# A minibinder against a JAB domain-containing protein

The starting design is a 74-residue minibinder that lays its first helix, a loop and its first strand against a JAB domain-containing protein from the TACK group. All structures and binding outcomes here come from computation, not experiment.

Target: MHVELKICRNAVELLKRYSDEVAPVEAVALLVGKASGLYGEVDAIYLVSNERRSSSSFSVSPEDLAFVARDIGERDIIGIFHSHPFWKAYPSSADMRYMWGYKFWLILGVDGLRCFTLLEEDIVEVNVKIEERQCDLIKVKK

Starting design: MSDMELLEEKIKRYARIAKEILRKKGLLDPEGRALITVNIDGERVELILDFPLAVVTIRGNLKSPDYKAEVVLK

The two are predicted to dock like this:
């Protein structure tokens, strides 16, 4: 029994590169896989555009969400990734308002890649476990 | 109830206990949230609850209501 999110090394490497490419704007991606309680396993990531011009906030368009929902079939969106180009990974109040609809909050900050989840009123840190398997990596265009 | 469900309930209970301890000491910021780290070893459970003014560590067991709490000021 573990409090952790398993994610593929190839996915983590892509998330870091994408974050660098779009900086200082926050990078955004959707995490697809399986989740049970405080445990998750990512098997695909979908890079999406950040609809806000900000280094401290983000949003995903309804069009991108619809595409991902259709493309993943019976799989689930289990989390959301975003980057903090100038800040620690810890989620801001603004982030929390947007992220409440996602189980796992994967954030790349100046202090590294960290994962969080909300349990009632409090934030639980979830261990990120990088695995040497392959995730599907999709960049949503538009 | 699965072990994961028991863990989630334990985390919620320990968070409430930690908040009550801090509230009685005047150390609970009503707008502050804890960042909770969960350490598990078999049935042993340790929560490190990092609040704005103090860190509360609660140690107990998944299958028992018993716990021990420790408070360290920042």
């Amino acid at each position: 029994m573990h409090v952790e999110l398993k994610i593929c090394r190839n996915a983590v490497e892509l998330l870091k590169r994408y974050s660098d490419e779009v900086a200082p704007v926050e990078a955004v991606a959707l995490l697809v896989g399986k989740a049970s309680g405080l445990y998750g396993e990512v098997d695909a990531i979908y890079l999406v555009s950040n609809e806000r011009r900000s280094s401290s906030s983000f949003s995903v368009s309804p069009e991108d969400l619809a595409f991902v929902a259709r493309d993943i079939g019976e799989r689930d969106i289990i989390g959301i990734f975003h980057s903090h180009p100038f800040w620690k990974a810890y989620p801001s109040s603004a982030d929390m308002r947007y992220m409440w609809g996602y189980k796992f909050w994967l954030i790349l900050g100046v202090d590294g890649l960290r994962c969080f989840t909300l349990l009632e009123e409090d934030i639980v840190e979830v261990n990120v476990k990088i695995e040497e398997r392959q995730c599907d990596l999709i960049k949503v265009k538009k | 109830m699965s072990d994961m469900e028991l863990l989630e309930e334990k985390i919620k209970r320990y968070a409430r206990i930690a908040k009550e301890i801090l509230r009685k000491k005047g150390l609970l910021d009503p707008e502050g949230r804890a960042l909770i780290t969960v350490n598990i070893d078999g049935e042993r459970v340790e929560l490190i609850l990092d609040f704005p003014l103090a860190v509360v560590t609660i140690r107990g067991n998944l299958k028992s209501p018993d716990y021990k709490a420790e408070v360290v000021l920042k």

Along the helix, binder M4, L7 and I11 cover target G37, L38, M1 and L119, while binder R16 and K19 form salt bridges with the target's acidic run, E120 to D122. Binder A34 and I36 make backbone hydrogen bonds with target I123 and E125. Between them, binder L35 rests against target Y90, F116 and I123.

Each round swaps binder residues and is compared with the baseline, the best design so far, which is initially the starting design.

## The helix and the adjoining strand

Round 1 tries M4Q, and predicted binding is weaker. Methionine lies against target G37 and L38. Glutamine moves to target M1 and hydrogen-bonds to the H2 backbone, while binder L62 also settles against M1. The new contacts apparently do not repay the lost ones in this setting.

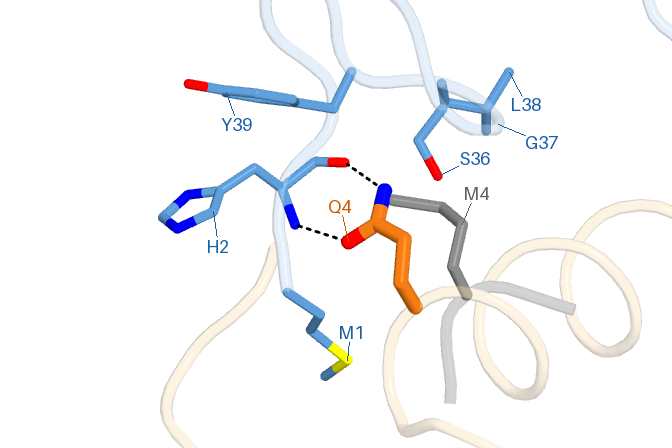
M4Q near target M1, H2, G37 and L38, with the old side chain gray, the new one orange and target residues blue. Dashes in these pictures mark polar contacts in a single prediction; a bond that most other predictions lack is treated as absent in the text.

In round 2, L35E is predicted to be strongly deleterious. Glutamate keeps target Y90 and forms salt bridges with K88 and R114, but gives up F116 and I123. Binder A34 also loses its backbone bonds to target D122 and I123. Charge pairing seems a poor substitute for a hydrophobic side chain that holds the strand in place.

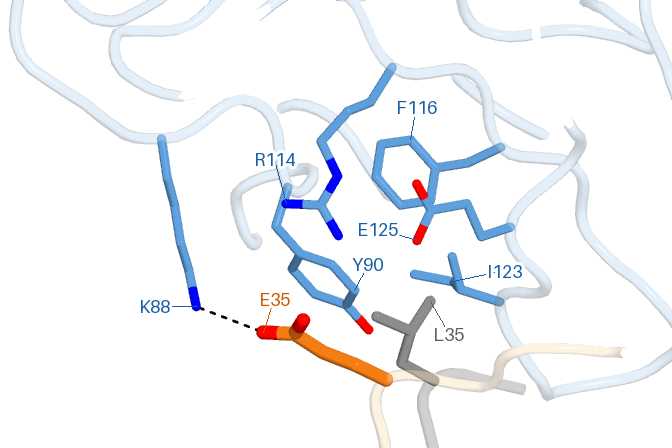
L35E with target K88, Y90, R114, F116 and I123.

Round 3 combines A15D/K19M/R33H/I36V, with a large negative predicted effect. No reliable placement of the binder emerges, so the new contacts are unknown. Adding an aspartate near target D122 while removing the lysine that pairs with it plausibly hurts, but no swap is isolated.

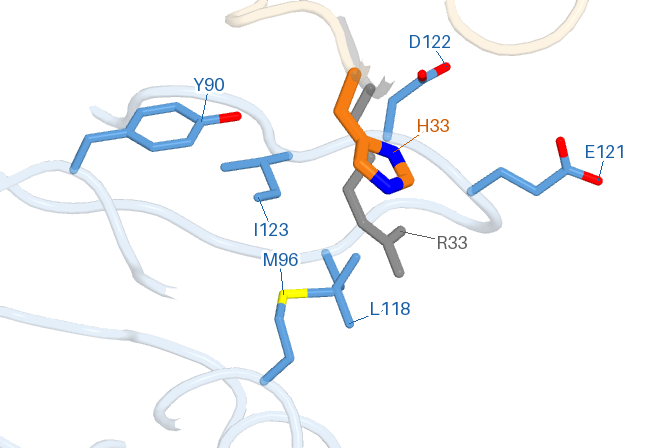
R33H beside target M96, E121 and I123.

K12R/A15R/K19H/L35M, in round 4, is computed to be highly unfavorable. Binder M35 keeps leucine's partners, and R15 gains salt bridges to target E121 and D122. However, binder H19 offers only a hydrogen bond to D122 in place of lysine's salt bridges, and R12 leaves target E120. Binder M4 and I11 also lose target L38 and L119, respectively, suggesting a displaced helix.

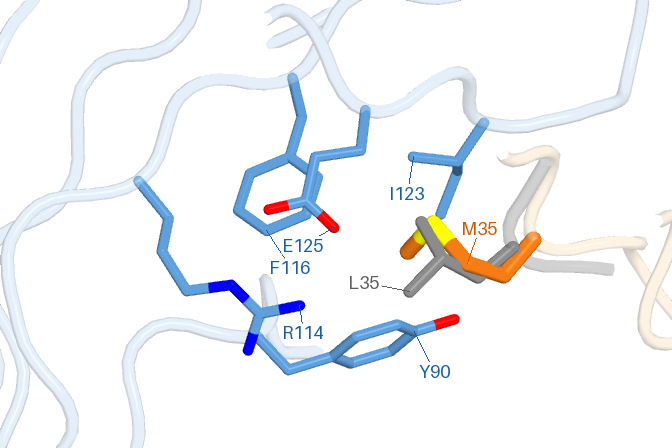
L35M among target Y90, F116 and I123.

Round 5 brings R16K/A34E/L35D/P65S, and predicted binding is much weaker. The model cannot settle on an arrangement for the complex. Likely liabilities are an acid at binder position 34, next to target D122, and another at 35, facing the hydrophobic patch.

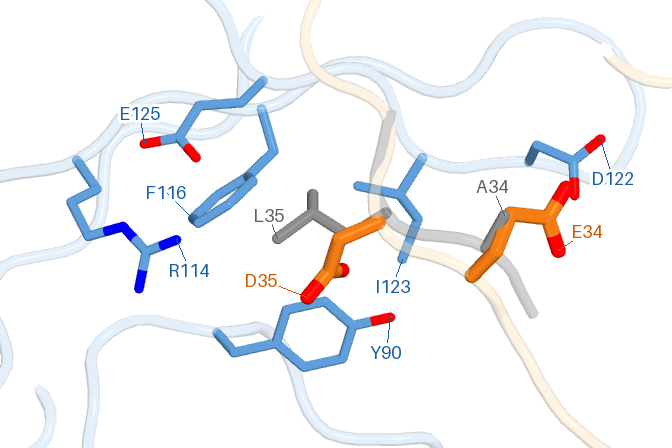
L35D and A34E, overlaid on the earlier design's pose, near target Y90, F116, D122 and I123.

The predicted effect of I11L/A15R/R33L/V38P in round 6 is strongly negative. Binder R15 pairs with target E120 and D122, and P38 adds V124. Yet binder L11 only grazes target L119, L33 retains just M96, and I40 loses M1. The extra salt bridges may not offset the looser fit, though the swaps cannot be judged separately.

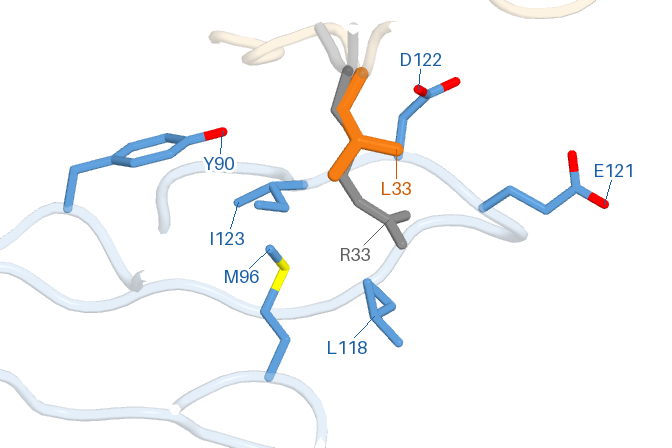
R33L with target M96, E121 and I123.

## The helix tip and the loops

Round 7 tests M4D/K12R/R16K/A34E, which is predicted to be highly deleterious. Binder D4 leaves target G37 and L38 and merely brushes M1, H2 and S36. Binder R12 gains a salt bridge to target E120 as K16 loses one. Binder E34 puts a negative charge near target D122 where alanine made backbone bonds, so repulsion probably contributes.

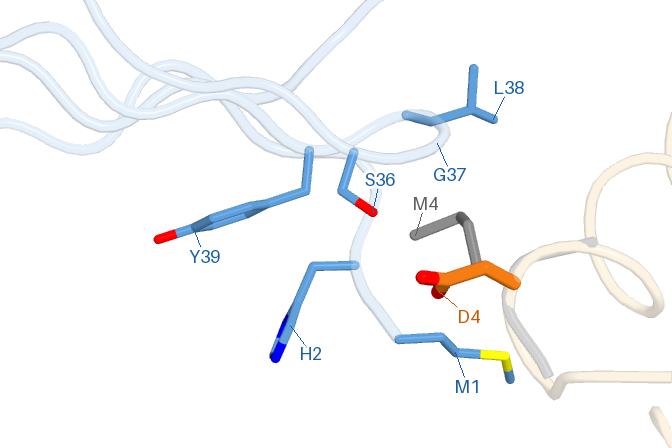
M4D near target M1, H2, S36, G37 and L38.

With L62K in round 8, predicted binding is weaker. Leucine skims target M1, and lysine skims H2 instead. The larger changes are indirect: despite some gains elsewhere, binder L7 and I40 lose target M1, and M4 loses L38. Leucine may help organize the hydrophobic cluster around the target's first residue.

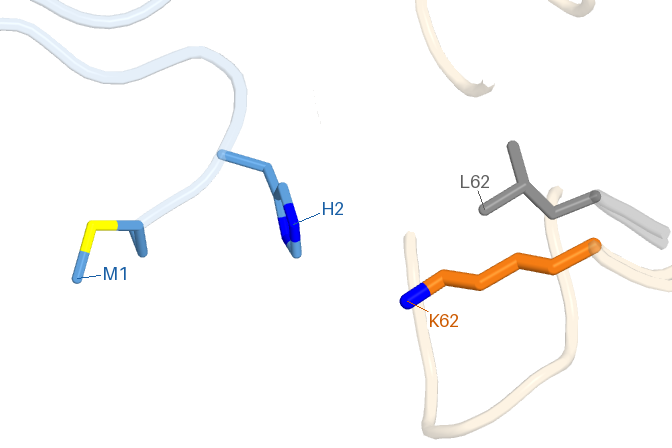
L62K beside target M1 and H2.

In round 9, R33W is computed to be unfavorable. Tryptophan keeps target M96 and I123 and adds Y90, but drops arginine's hydrogen bond to the E121 backbone. Either that loss or the rigid bulk of the ring could outweigh the added contact.

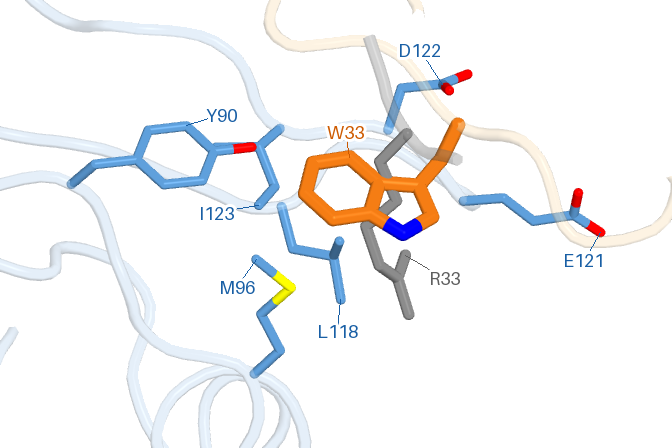
R33W with target Y90, M96, E121 and I123.

Round 10 makes R33L/A34E/F51Y/A54P, and the predicted effect is sharply negative, with no dependable binding geometry. Binder positions 51 and 54 make no lasting contact with the target in the baseline. An acid near target D122 is again a suspect, as is a proline within a binder strand.

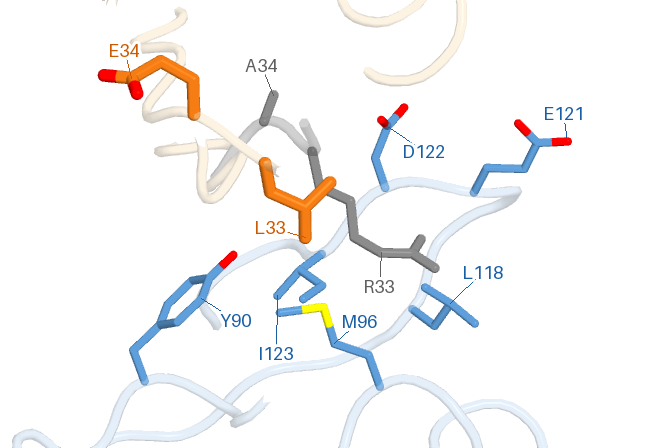
R33L and A34E near target M96, E121, D122 and I123.

## The helix face

D3E/E8V/K12I/L35K, in round 11, is predicted to be severely deleterious, and the binder's position becomes uncertain. The helix swaps alter side chains that meet target M1, L38, L119 and E120. Lysine at binder position 35 would bring a charge to the hydrophobic patch, near target R114, though its share of the loss is unknown.

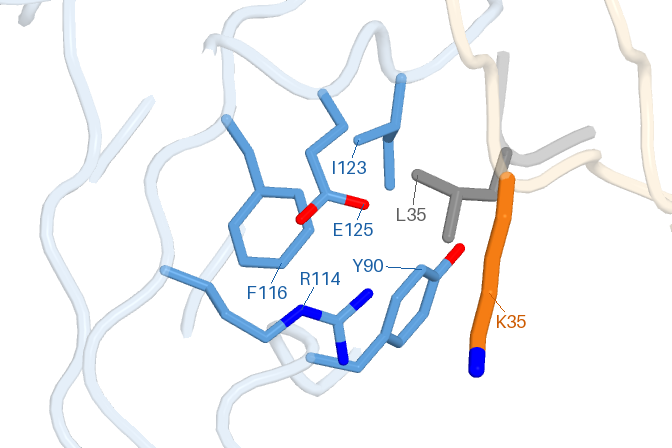
L35K, overlaid on the earlier design's pose, with target Y90, R114, F116 and I123.

Predicted binding is far weaker for D3L/M4L/L7F/R33F in round 12. All the new helix residues turn to target H2, leaving M1, G37 and L38. Binder I40 loses M1 too, and E8 shifts from target L38 to L119. Binder F33 keeps target M96 and I123 without the hydrogen bond. Added hydrophobicity seems of little use when the fit changes.

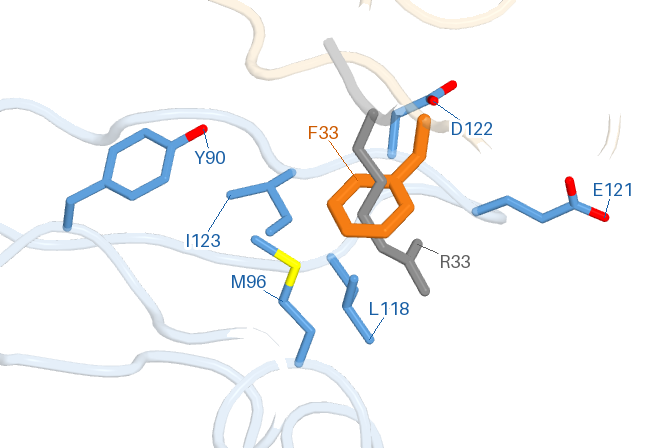
R33F beside target M96, E121 and I123.

## The loop and strand around target I123

Round 13 tries R33M, which is predicted to be beneficial. Methionine gives up the hydrogen bond to target E121 but keeps M96 and I123 and adds D122, which binder A34 now also lies against. The bond is evidently dispensable, and a slim, flexible chain may let the loop sit closer than tryptophan does. This design becomes the baseline.

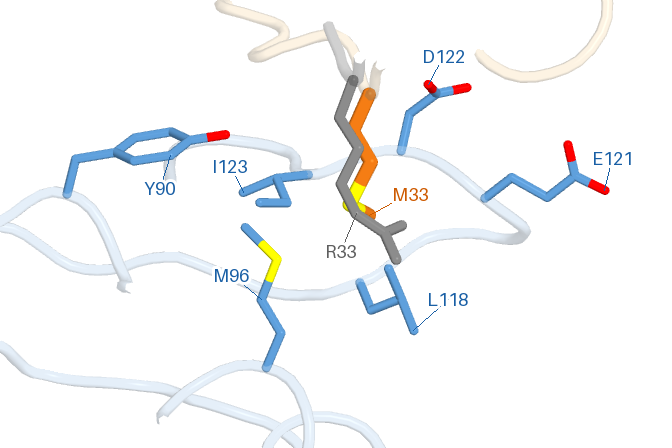
R33M with target M96, E121, D122 and I123.

In round 14, P30K/M33R/P52T/V72E is computed to be strongly unfavorable, and the complex is not modelled with confidence. Arginine at binder position 33 is compatible with the starting interface, and the other positions have no consistent target contact. The contacts offer no explanation, although a disturbed binder fold is possible.

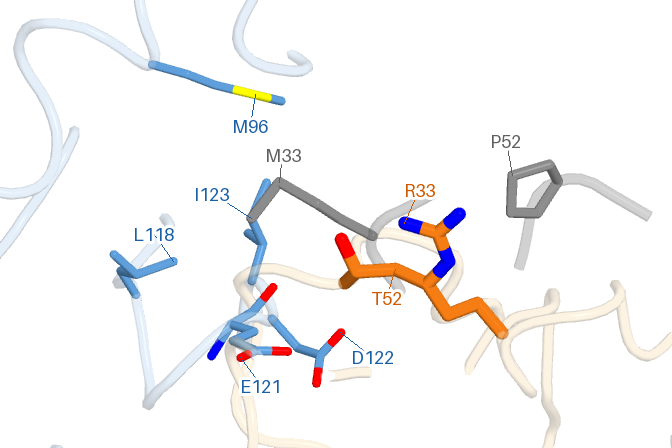
M33R and P52T, overlaid on the earlier design's pose, with target M96, E121, D122 and I123.

L35V, in round 15, has a large negative predicted effect. Valine still touches target Y90 but no longer reaches F116 or I123, and binder A34 loses its close fit against target D122. Since both side chains are nonpolar, length and shape appear to matter here as well as hydrophobicity.

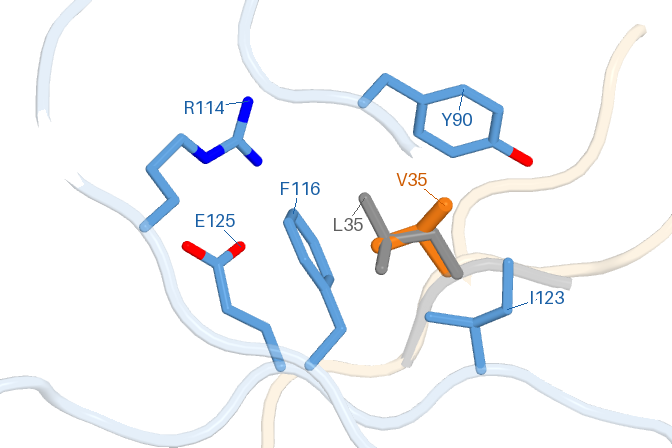
L35V among target Y90, F116 and I123.

## The helix tip and positions outside the interface

Round 16 combines M4Q/M33R/L47A/L73R, and predicted binding is stronger. Binder Q4 trades target L38 for M1, H2, S36 and Y39, and hydrogen-bonds to the H2 backbone. Binder E8 gains target G37, L119 and a salt bridge with K103. Binder R33 leaves target D122 and regains its bond to E121.

Neither binder position 47 nor 73 holds onto the target, before or after. Because M4Q alone is computed to be unfavorable and M33R undoes an earlier gain, these swaps may act indirectly, perhaps by adjusting how the helix sits. None can be credited individually, and the whole set is carried forward.

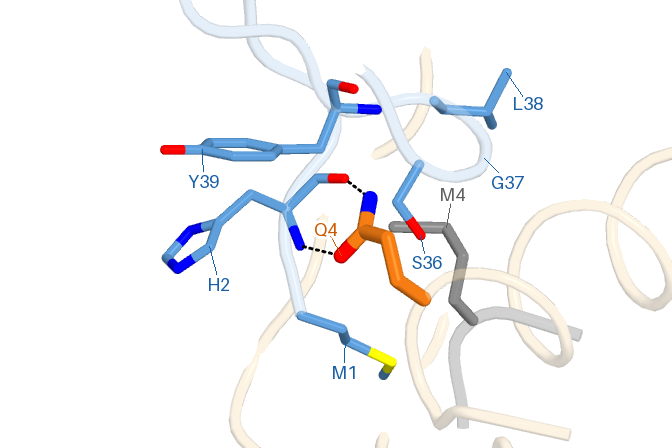
M4Q with target M1, H2, S36, L38 and Y39.

## What the target wants

The design from round 16 is the best overall, with a confidently modelled interface and much stronger predicted binding than the start. Its net changes are M4Q/L47A/L73R.

Final design: MSDQELLEEKIKRYARIAKEILRKKGLLDPEGRALITVNIDGERVEAILDFPLAVVTIRGNLKSPDYKAEVVRK

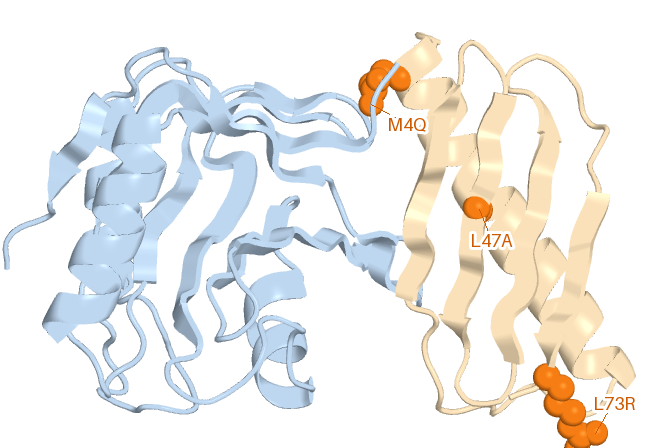
The final complex, with the target pale blue, the binder pale orange and side chains that differ from the start as orange spheres.

The predictions favor a binder that pairs its backbone with target I123 and E125 through A34 and I36, with leucine at position 35 reaching target Y90, F116 and I123. Shortening that leucine or making it acidic carries a large predicted cost. Binder position 33 favors a long, flexible chain over target M96 and I123: methionine leads in a direct comparison, arginine serves in the best design, and tryptophan trails both.

On the helix, the favored pattern keeps I11 against target L119, with R16 and K19 facing the acidic run. Binder L7, I40 and L62 form a nonpolar cluster around target M1, where lysine at 62 is best avoided. Glutamine at binder position 4, alongside E8 paired with target K103, is favored only in the final combination.

The predictions also caution against acids near target D122 and against trading close hydrophobic contact for extra salt bridges, although much of that evidence comes from rounds with several swaps.